The most distinctive residue of this site was a target leucine, set in a helix where both helices of a 67-residue minibinder reached it. The target was the C-terminal domain of a bacterial Activator of Hsp90 ATPase homologue 1/2-like protein.

Target sequence: MLTANSDNENTKFEIDWESHLIRLERGFDARPNQVFEAWTQPEHVARWWDPAGQTLAVCEIDLRPGGAFKFTPKGRSNMPFSGMYLEVAPPQRLTFEALGAIGRVFIDELEHGTRLLVEIQCRSTEHLEQFLLSGIDKGTSVTLDNLVHYMRIRSL

Starting binder: QEEMTEEEEEEELFEWLKGQFEAQKEELMDLIRSGDGDNEEKIERLARRLIRLLRVLIRMAIRRAAR

Structure prediction before any mutation:
């Protein structure tokens, strides 16, 4: 292969304490529209979202500005991750609100694949600390690894 | 879907953090049950994180009660 892949082998992780922002970056061999579909179609999200690698018990998506989503892990049905989409701009951008934070997904075309940038915008230093204590940084990194794996399987 | 109030967002965050606490507690118990001596540092780090998360949950509960 001309490159090992256009994917980064690891998720790059950064905390901007002044802006209360968590930033994650990952590369994919897949095309931007394929990455966008993996983030927005329930049959895909259900397969990669859970850090433990299990298929979600509930994966509901109303993909529009103001539309709700709800992801419920198998075996932890009392812990849904839910929120609302704010911007849906296929295949480049997806923005949503959950847990008082704003999630921003940027999907950029590369010569051989896609760059994904995920931002988690918290409202304060306290809110950012709460997210970090929850393990969301590790969980999101693992989840992006699951996504890369899922995308590779689909391409075969 | 309708816009959530600040109180409703705080309640959702509180419940989510409680769930993360329970998940991390179970991870800690699994590490202890494994009996693998290589896990001692992981156990200590996770225990310290759990204590800090519990303090966060207590502060949030106190703020909610004071309301």
């Amino acid at each position: 292969m001309l490159t090992a892949n256009s994917d980064n082998e690891n998720t790059k992780f950064e905390i901007d304490w002044e802006s209360h922002l968590i930033r994650l970056e990952r590369g994919f061999d897949a095309r931007p529209n394929q990455v966008f579909e993996a983030w927005t179609q329930p049959e895909h999200v259900a397969r990669w979202w859970d850090p433990a690698g299990q298929t979600l018990a509930v994966c509901e998506i109303d993909l529009r500005p103001g539309g709700a989503f709800k992801f419920t892990p198998k075996g932890r049905s009392n812990m849904p991750f839910s929120g609302m989409y704010l911007e849906v701009a296929p295949p480049q951008r997806l923005t949503f609100e959950a847990l008082g934070a704003i999630g921003r997904v940027f999907i950029d075309e590369l010569e051989h694949g896609t760059r994904l940038l995920v931002e988690i915008q918290c409202r304060s230093t306290e809110h950012l600390e709460q997210f970090l204590l929850s393990g969301i940084d590790k969980g999101t990194s693992v989840t992006l690894d699951n996504l890369v794996h899922y995308m590779r399987i689909r391409s075969l | 879907q309708e816009e959530m109030t600040e109180e409703e967002e705080e309640e959702e965050l509180f419940e989510w953090l409680k769930g993360q606490f329970e998940a991390q507690k179970e991870e800690l118990m699994d590490l202890i049950r494994s009996g693998d001596g290589d896990n001692e540092e992981k156990i200590e780090r996770l225990a310290r994180r759990l204590i800090r998360l519990l303090r966060v949950l207590i502060r949030m509960a106190i703020r909610r009660a004071a309301r």

That leucine was L133. Each round made substitutions in the running best, initially the starting binder, and was compared with it. All structures and binding effects here came from computation, and none from experiment.

## Round 1: L17K and G19Y

In the binder's first helix, L17 lay against target Q130, and G19 made a backbone hydrogen bond to target R76. Replacing them gave a large predicted loss, and the pair was dropped. The variant had no reliable pose. A charge at 17 or a bulky ring at 19 could each have disrupted the fit.

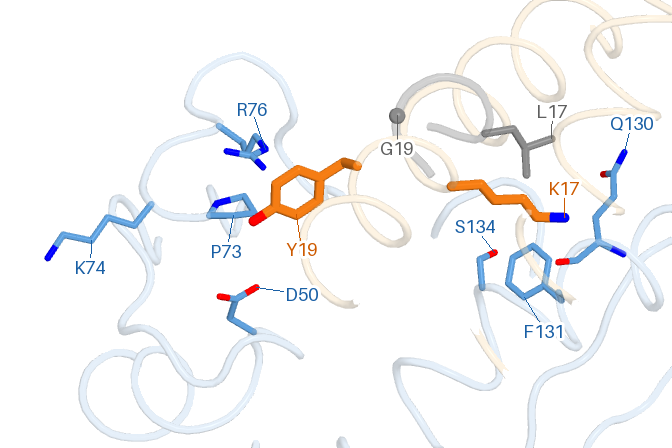
G19Y and L17K near target R76, Q130 and S134, with old side chains gray, new ones orange and target residues blue. Throughout, dashed lines are the polar contacts of just the one model drawn; the discussion ignores those that don't recur across predictions.

## Round 2: E22Q and L53I

Binder E22, in the first helix, grazed target R76, while L53, in the second, grazed L133. The modelled interface deteriorated sharply, so neither change was kept. I53 packed against L133, but Q22 had no lasting contact, and binder Q20 and Q24 lost contacts with S134 and L133 respectively. Isoleucine's branching may have shifted the helices.

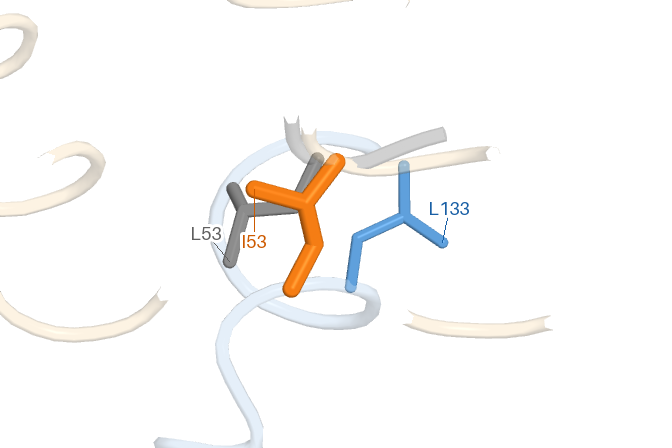
L53I beside target L133.

## Round 3: Q1S and L13E

The binder's N-terminal Q1 brushed target G66, A68 and M84, and first-helix L13 brushed L99, H127, Q130 and F131. The variant came out far behind in the prediction and was discarded. No dependable pose emerged. Putting a carboxylate beside leucine and phenylalanine seemed the likelier problem.

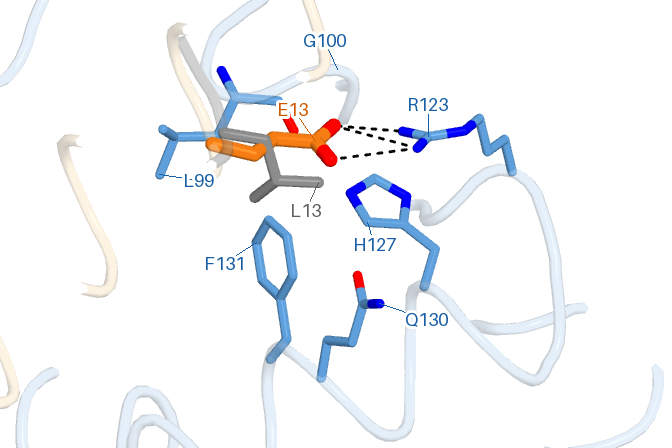
L13E among target L99, H127, Q130 and F131.

## Round 4: E9L and R63L

Binder E9, early in the first helix, paired with target R123 but sat near the like-charged E97. R63, late in the second, formed a salt bridge with target E126. The prediction hardly moved, and the running best stayed. L9 packed against L99, G100 and R123, while L63 lost touch with the target, so a benefit and a cost may have cancelled.

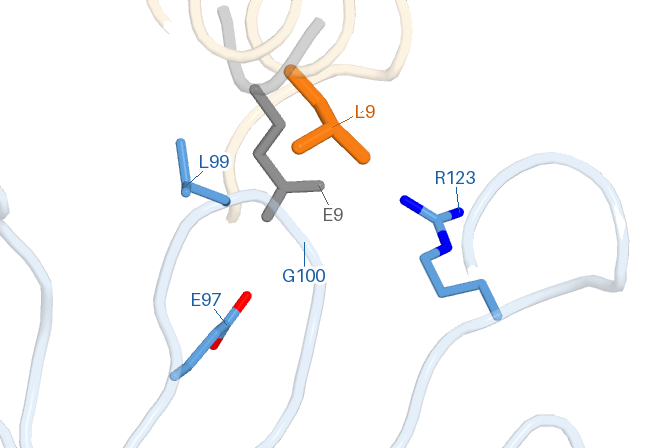
E9L near target E97, L99, G100 and R123.

## Round 5: R49N and V56N

In the binder's second helix, R49 rested on target L133 and V56 on Q130. This variant was expected to be a much weaker binder and was set aside. It could not be placed with confidence. Asparagine is short, polar and poor at forming helices, which could have hurt at either position.

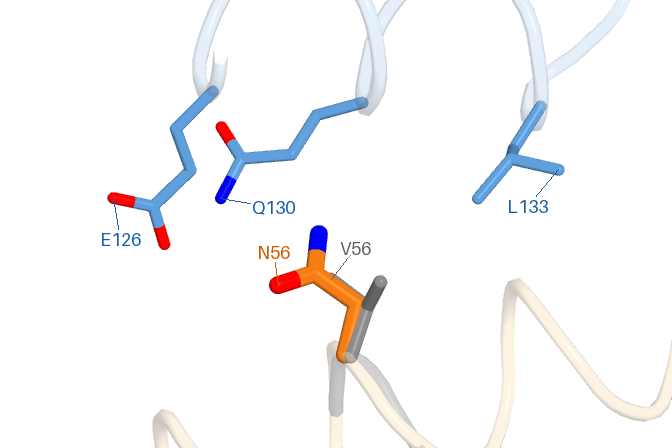
V56N laid onto the earlier design's pose, near target E126, Q130 and L133.

## Round 6: A23L and D30S

Both sat in the binder's first helix, where A23 just reached target R76 and D30 had no stable contact. The result was a predicted gain, and it became the running best. L23 packed against R76 and M79, while S30 stayed off the target. The longer side chain plausibly filled space beside that target loop, though its effect was not isolated.

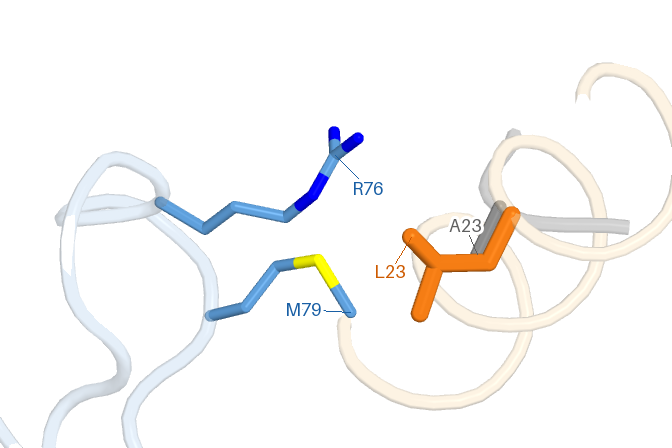
A23L beside target R76 and M79.

## Round 7: E12F and R49A

Binder E12, in the first helix, leaned on target L99. R49 lay against L133 and now also formed a salt bridge with D137. A large predicted loss followed, and the running best stood. The model found no convincing pose. Alanine could supply neither arginine's reach nor its charge, although the ring at 12 might also have interfered.

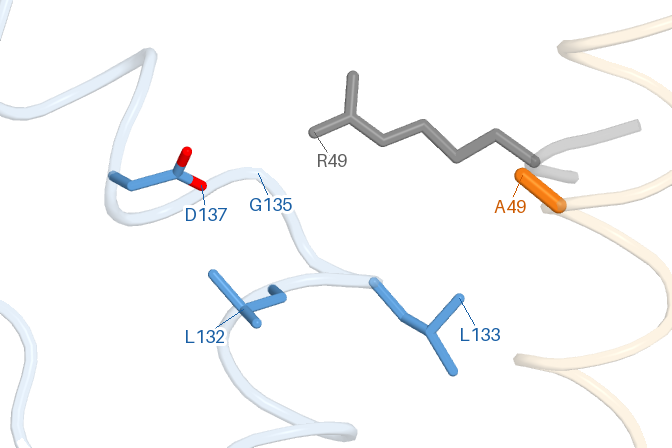
R49A near target L133 and D137.

## Round 8: E3P and E9I

Binder E3, in the N-terminal loop, had no steady partner, and E9 still sat near target E97. The modelled interface improved, and both substitutions were carried forward. I9 packed against G100, binder E6 gained a salt bridge with R123, and P3 stayed clear of the target. Removing charge repulsion probably helped. That would also fit round 4, if losing R63 had offset the benefit there.

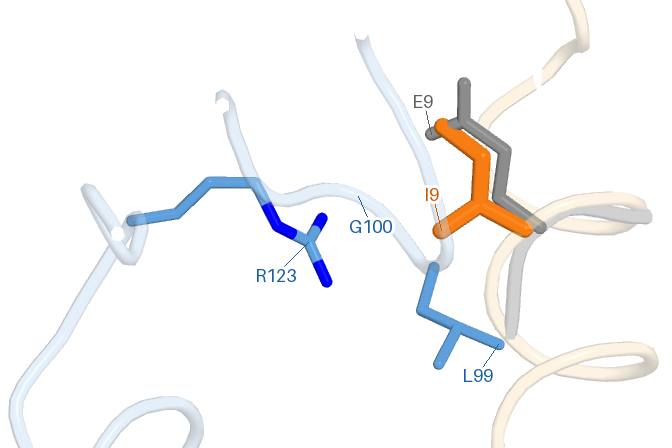
E9I near target L99, G100 and R123.

## Round 9: Q20K and R55E

Binder Q20, in the first helix, touched target S134, while R55, in the second, made no sustained contact. This pair came out ahead in the prediction and joined the running best. K20 spanned M79 and S134, and E55 remained off the target. Binder L13 settled against L99 and H127 and W16 reached F131, though V56 left Q130. Lysine's long chain may have seated the first helix better, but R55E could have contributed.

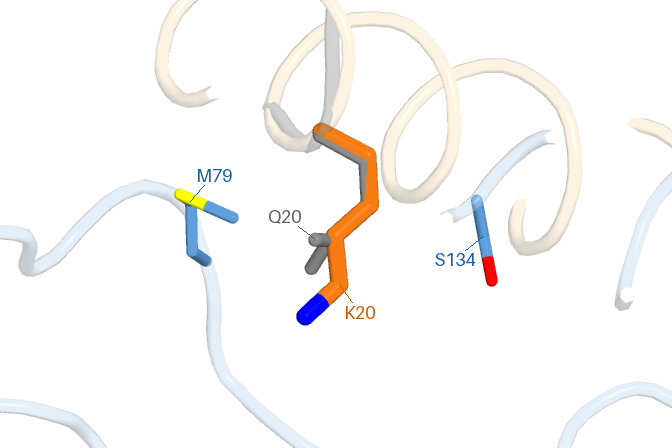
Q20K beside target M79 and S134.

## Round 10: R49E and R52K

Both second-helix arginines of the binder lay against target L133, with R49 pairing with D137 and R52 with E129. The variant was expected to be a weaker binder and was not kept. E49 made no lasting contact, K52 held L133 without the salt bridge, and binder W16 lost F131. Glutamate at 49 was presumably a poor neighbour for the acidic D137.

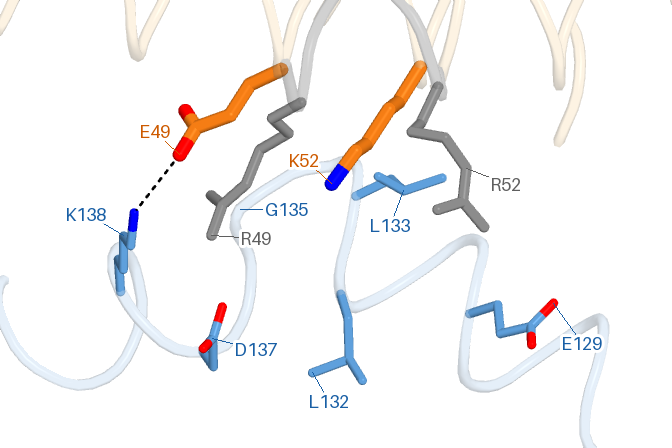
R49E and R52K near target E129, L133 and D137.

## Round 11: E26D and R52K

Binder E26, in the first helix, formed a salt bridge with target R76, and R52 contacted E129 and L133. The variant finished about level in the prediction, leaving the running best in place. D26 preserved its bridge, K52 kept only L133, and binder V56 slipped off L133. Lysine at 52 thus looked tolerable, pointing to R49E as the main cost in round 10.

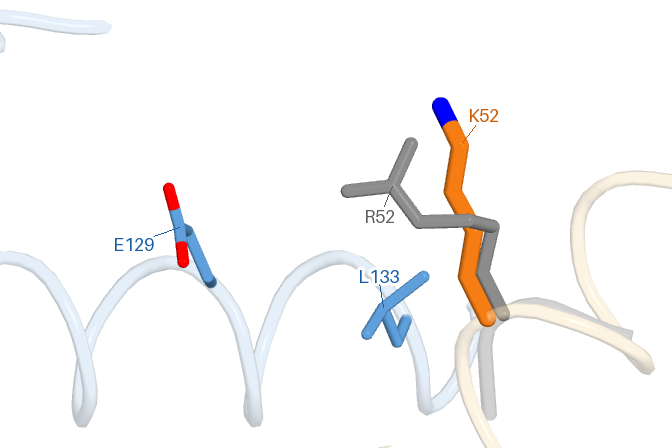
R52K beside target E129 and L133.

## Round 12: L17N and R59H

Binder L17 packed against target Q130 and S134, whereas second-helix R59 had no regular partner. The modelled interface deteriorated badly, and the changes were dropped. N17 only skimmed those two residues, and H59 made no steady contact. Binder W16 traded F131 and S134 for F81 and I136, while L13 gained F131 and E12 lost L99. Leucine's nonpolar bulk may have been holding this helix in position.

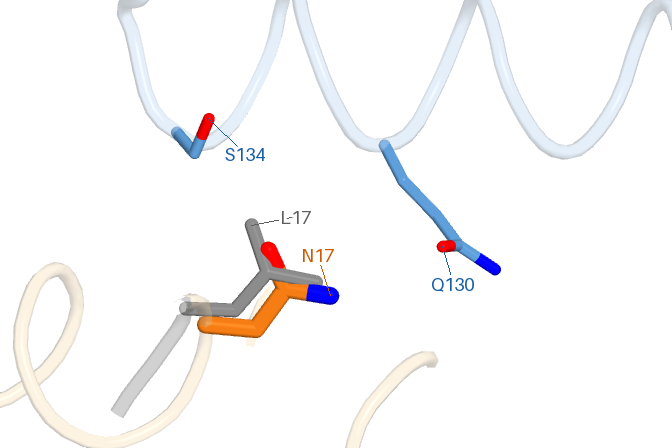
L17N beside target Q130 and S134.

## Round 13: L13G and K20E

Binder L13 rested on target L99 and H127, and K20 on M79 and S134. In the prediction the pair fell far behind, and it was discarded. G13 lost contact and E20 retained only S134, although binder Q1 reached M84. Glycine removes a side chain and tends to destabilize helices, so either substitution could have been costly.

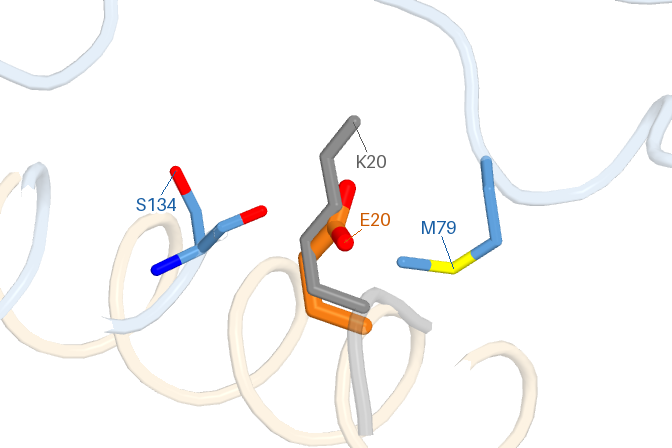
K20E near target M79 and S134.

## Round 14: E6A and K20E

Binder E6, early in the first helix, paired with target R123, while K20 lay across M79 and S134. The predicted loss was large, and the running best remained. A6 made no stable contact and E20 again missed M79. Binder W16 gained I136, but V56 left L133, and R49 lost D137 and sat near the like-charged K138. Two large losses sharing K20E suggested that glutamate suited this position poorly, without isolating it.

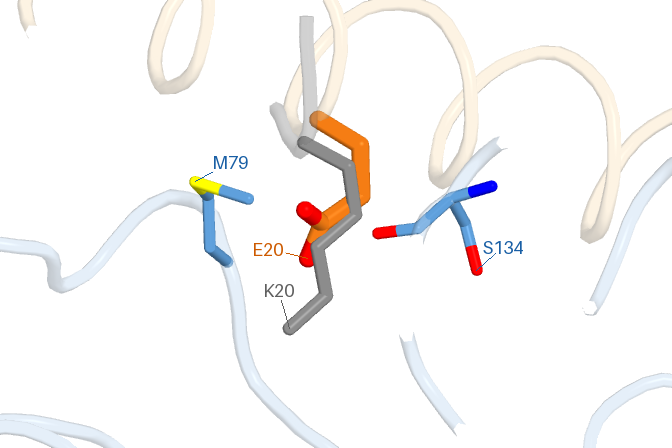
K20E alongside target M79 and S134.

## Round 15: L17M and Q24F

Binder L17 contacted target Q130 and S134, and first-helix Q24 hydrogen-bonded to the backbone of L133 and S134. The variant came out behind in the prediction and went no further. M17 kept only Q130, and F24 lay against S134 without the hydrogen bonds. Binder L13, W16 and R49 lost L99, F131 and L133 respectively. A ring that cannot donate to backbone carbonyls may have loosened the whole arrangement.

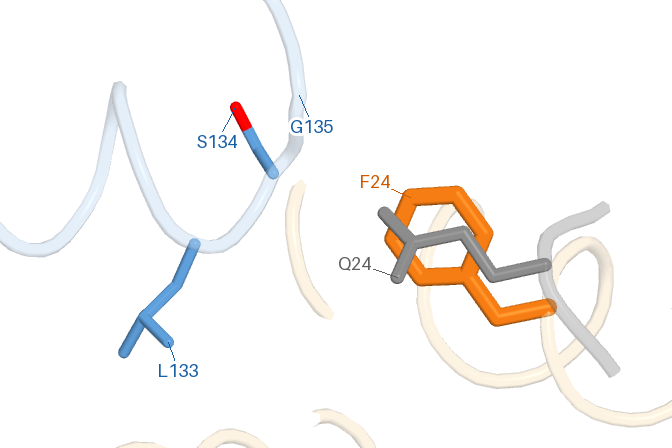
Q24F near target L133, S134 and G135.

## Round 16: L13F and R52I

Binder L13 sat against target L99 and H127, while R52 engaged E129 and L133. A much weaker binder was predicted, so both were left out. The pose was too uncertain to read. Phenylalanine may have been too large at 13, or isoleucine too short and nonpolar at 52.

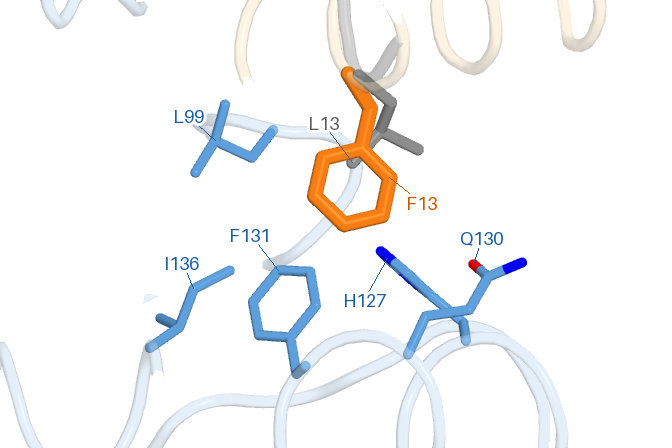
L13F among target L99, H127 and F131.

## Round 17: Q24L and R49I

Binder Q24 bonded to the target backbone at L133 and S134, and R49 contacted L133 and D137. The modelled interface deteriorated greatly, and the running best was retained. Both new side chains merely grazed L133, and binder L13 lost H127, though V56 regained Q130. Nonpolar groups apparently could not replace the hydrogen bonds and salt bridge, even next to a leucine.

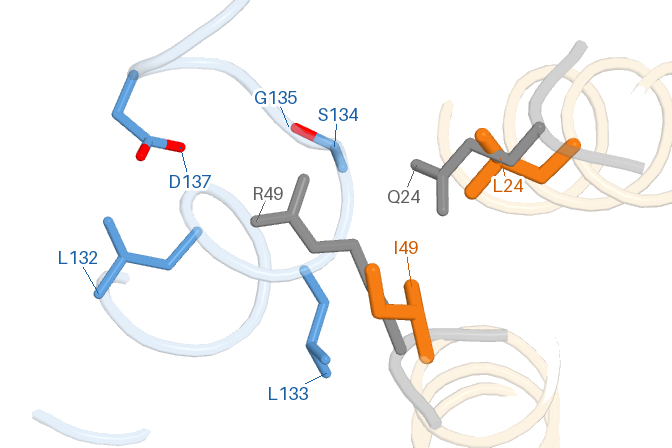
R49I and Q24L near target L133, S134 and D137.

## Round 18: L23E and E26Y

Binder L23 packed against target R76 and M79, and E26 paired with R76. There was little predicted change, and the variant was not adopted. E23 packed against R76 and took over the salt bridge, while Y26 had no steady contact. Binder L13 lost H127 and V56 lost L133. Moving the acid one helical turn may have compensated for the lost contacts.

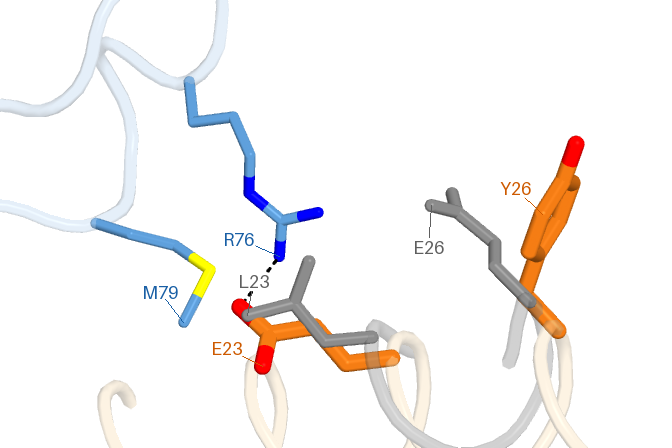
L23E and E26Y near target R76 and M79.

## The overall best design

The design from round 9 was the overall best, carrying E3P, E9I, Q20K, A23L, D30S and R55E. It had a confidently modelled interface and was expected to be a far stronger binder than the start.

Final binder: QEPMTEEEIEEELFEWLKGKFELQKEELMSLIRSGDGDNEEKIERLARRLIRLLEVLIRMAIRRAAR

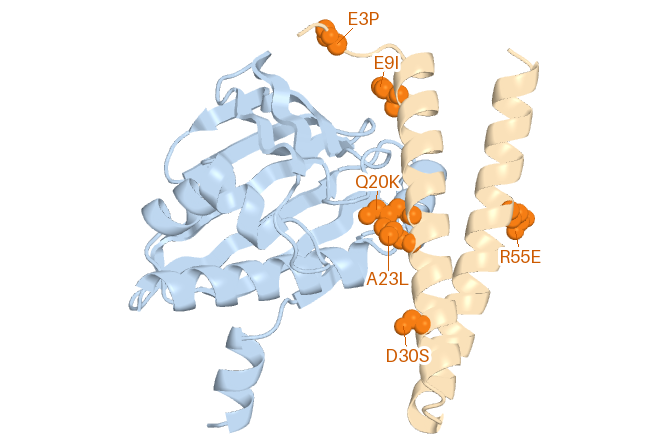
The whole final complex, with the target pale blue, the binder pale orange and side chains that differ from the start as orange spheres.

## What this target wanted from a binder

The predictions favored a first helix with nonpolar side chains along target L99, G100, H127, Q130, F131 and S134, supplied by binder I9, L13, W16 and L17. Every variant replacing L13 or L17 fell behind, which argued for leucine over charged, smaller or aromatic residues. W16 was never varied. Further along, the favored design put lysine at 20 to reach target M79 and glutamine at 24 to bond to the backbone of L133 and S134. Target R76 accepted either leucine at 23 with an acid at 26, or glutamate at 23 with tyrosine at 26.

On the second helix, the predictions favored arginine at 49, which both covered target L133 and paired with D137. Binder L53 and V56 also lay against L133, as did position 52, where arginine or lysine served. Salt bridges from binder E6 to target R123 and from binder R63 to target E126 completed the interface.

The changes to avoid, going by the predictions, were acids at binder positions 9, 13, 20 and 49, nonpolar replacements at 24 and 49, and asparagine in the packed face. Since substitutions always came in pairs, each single-position preference remained an inference.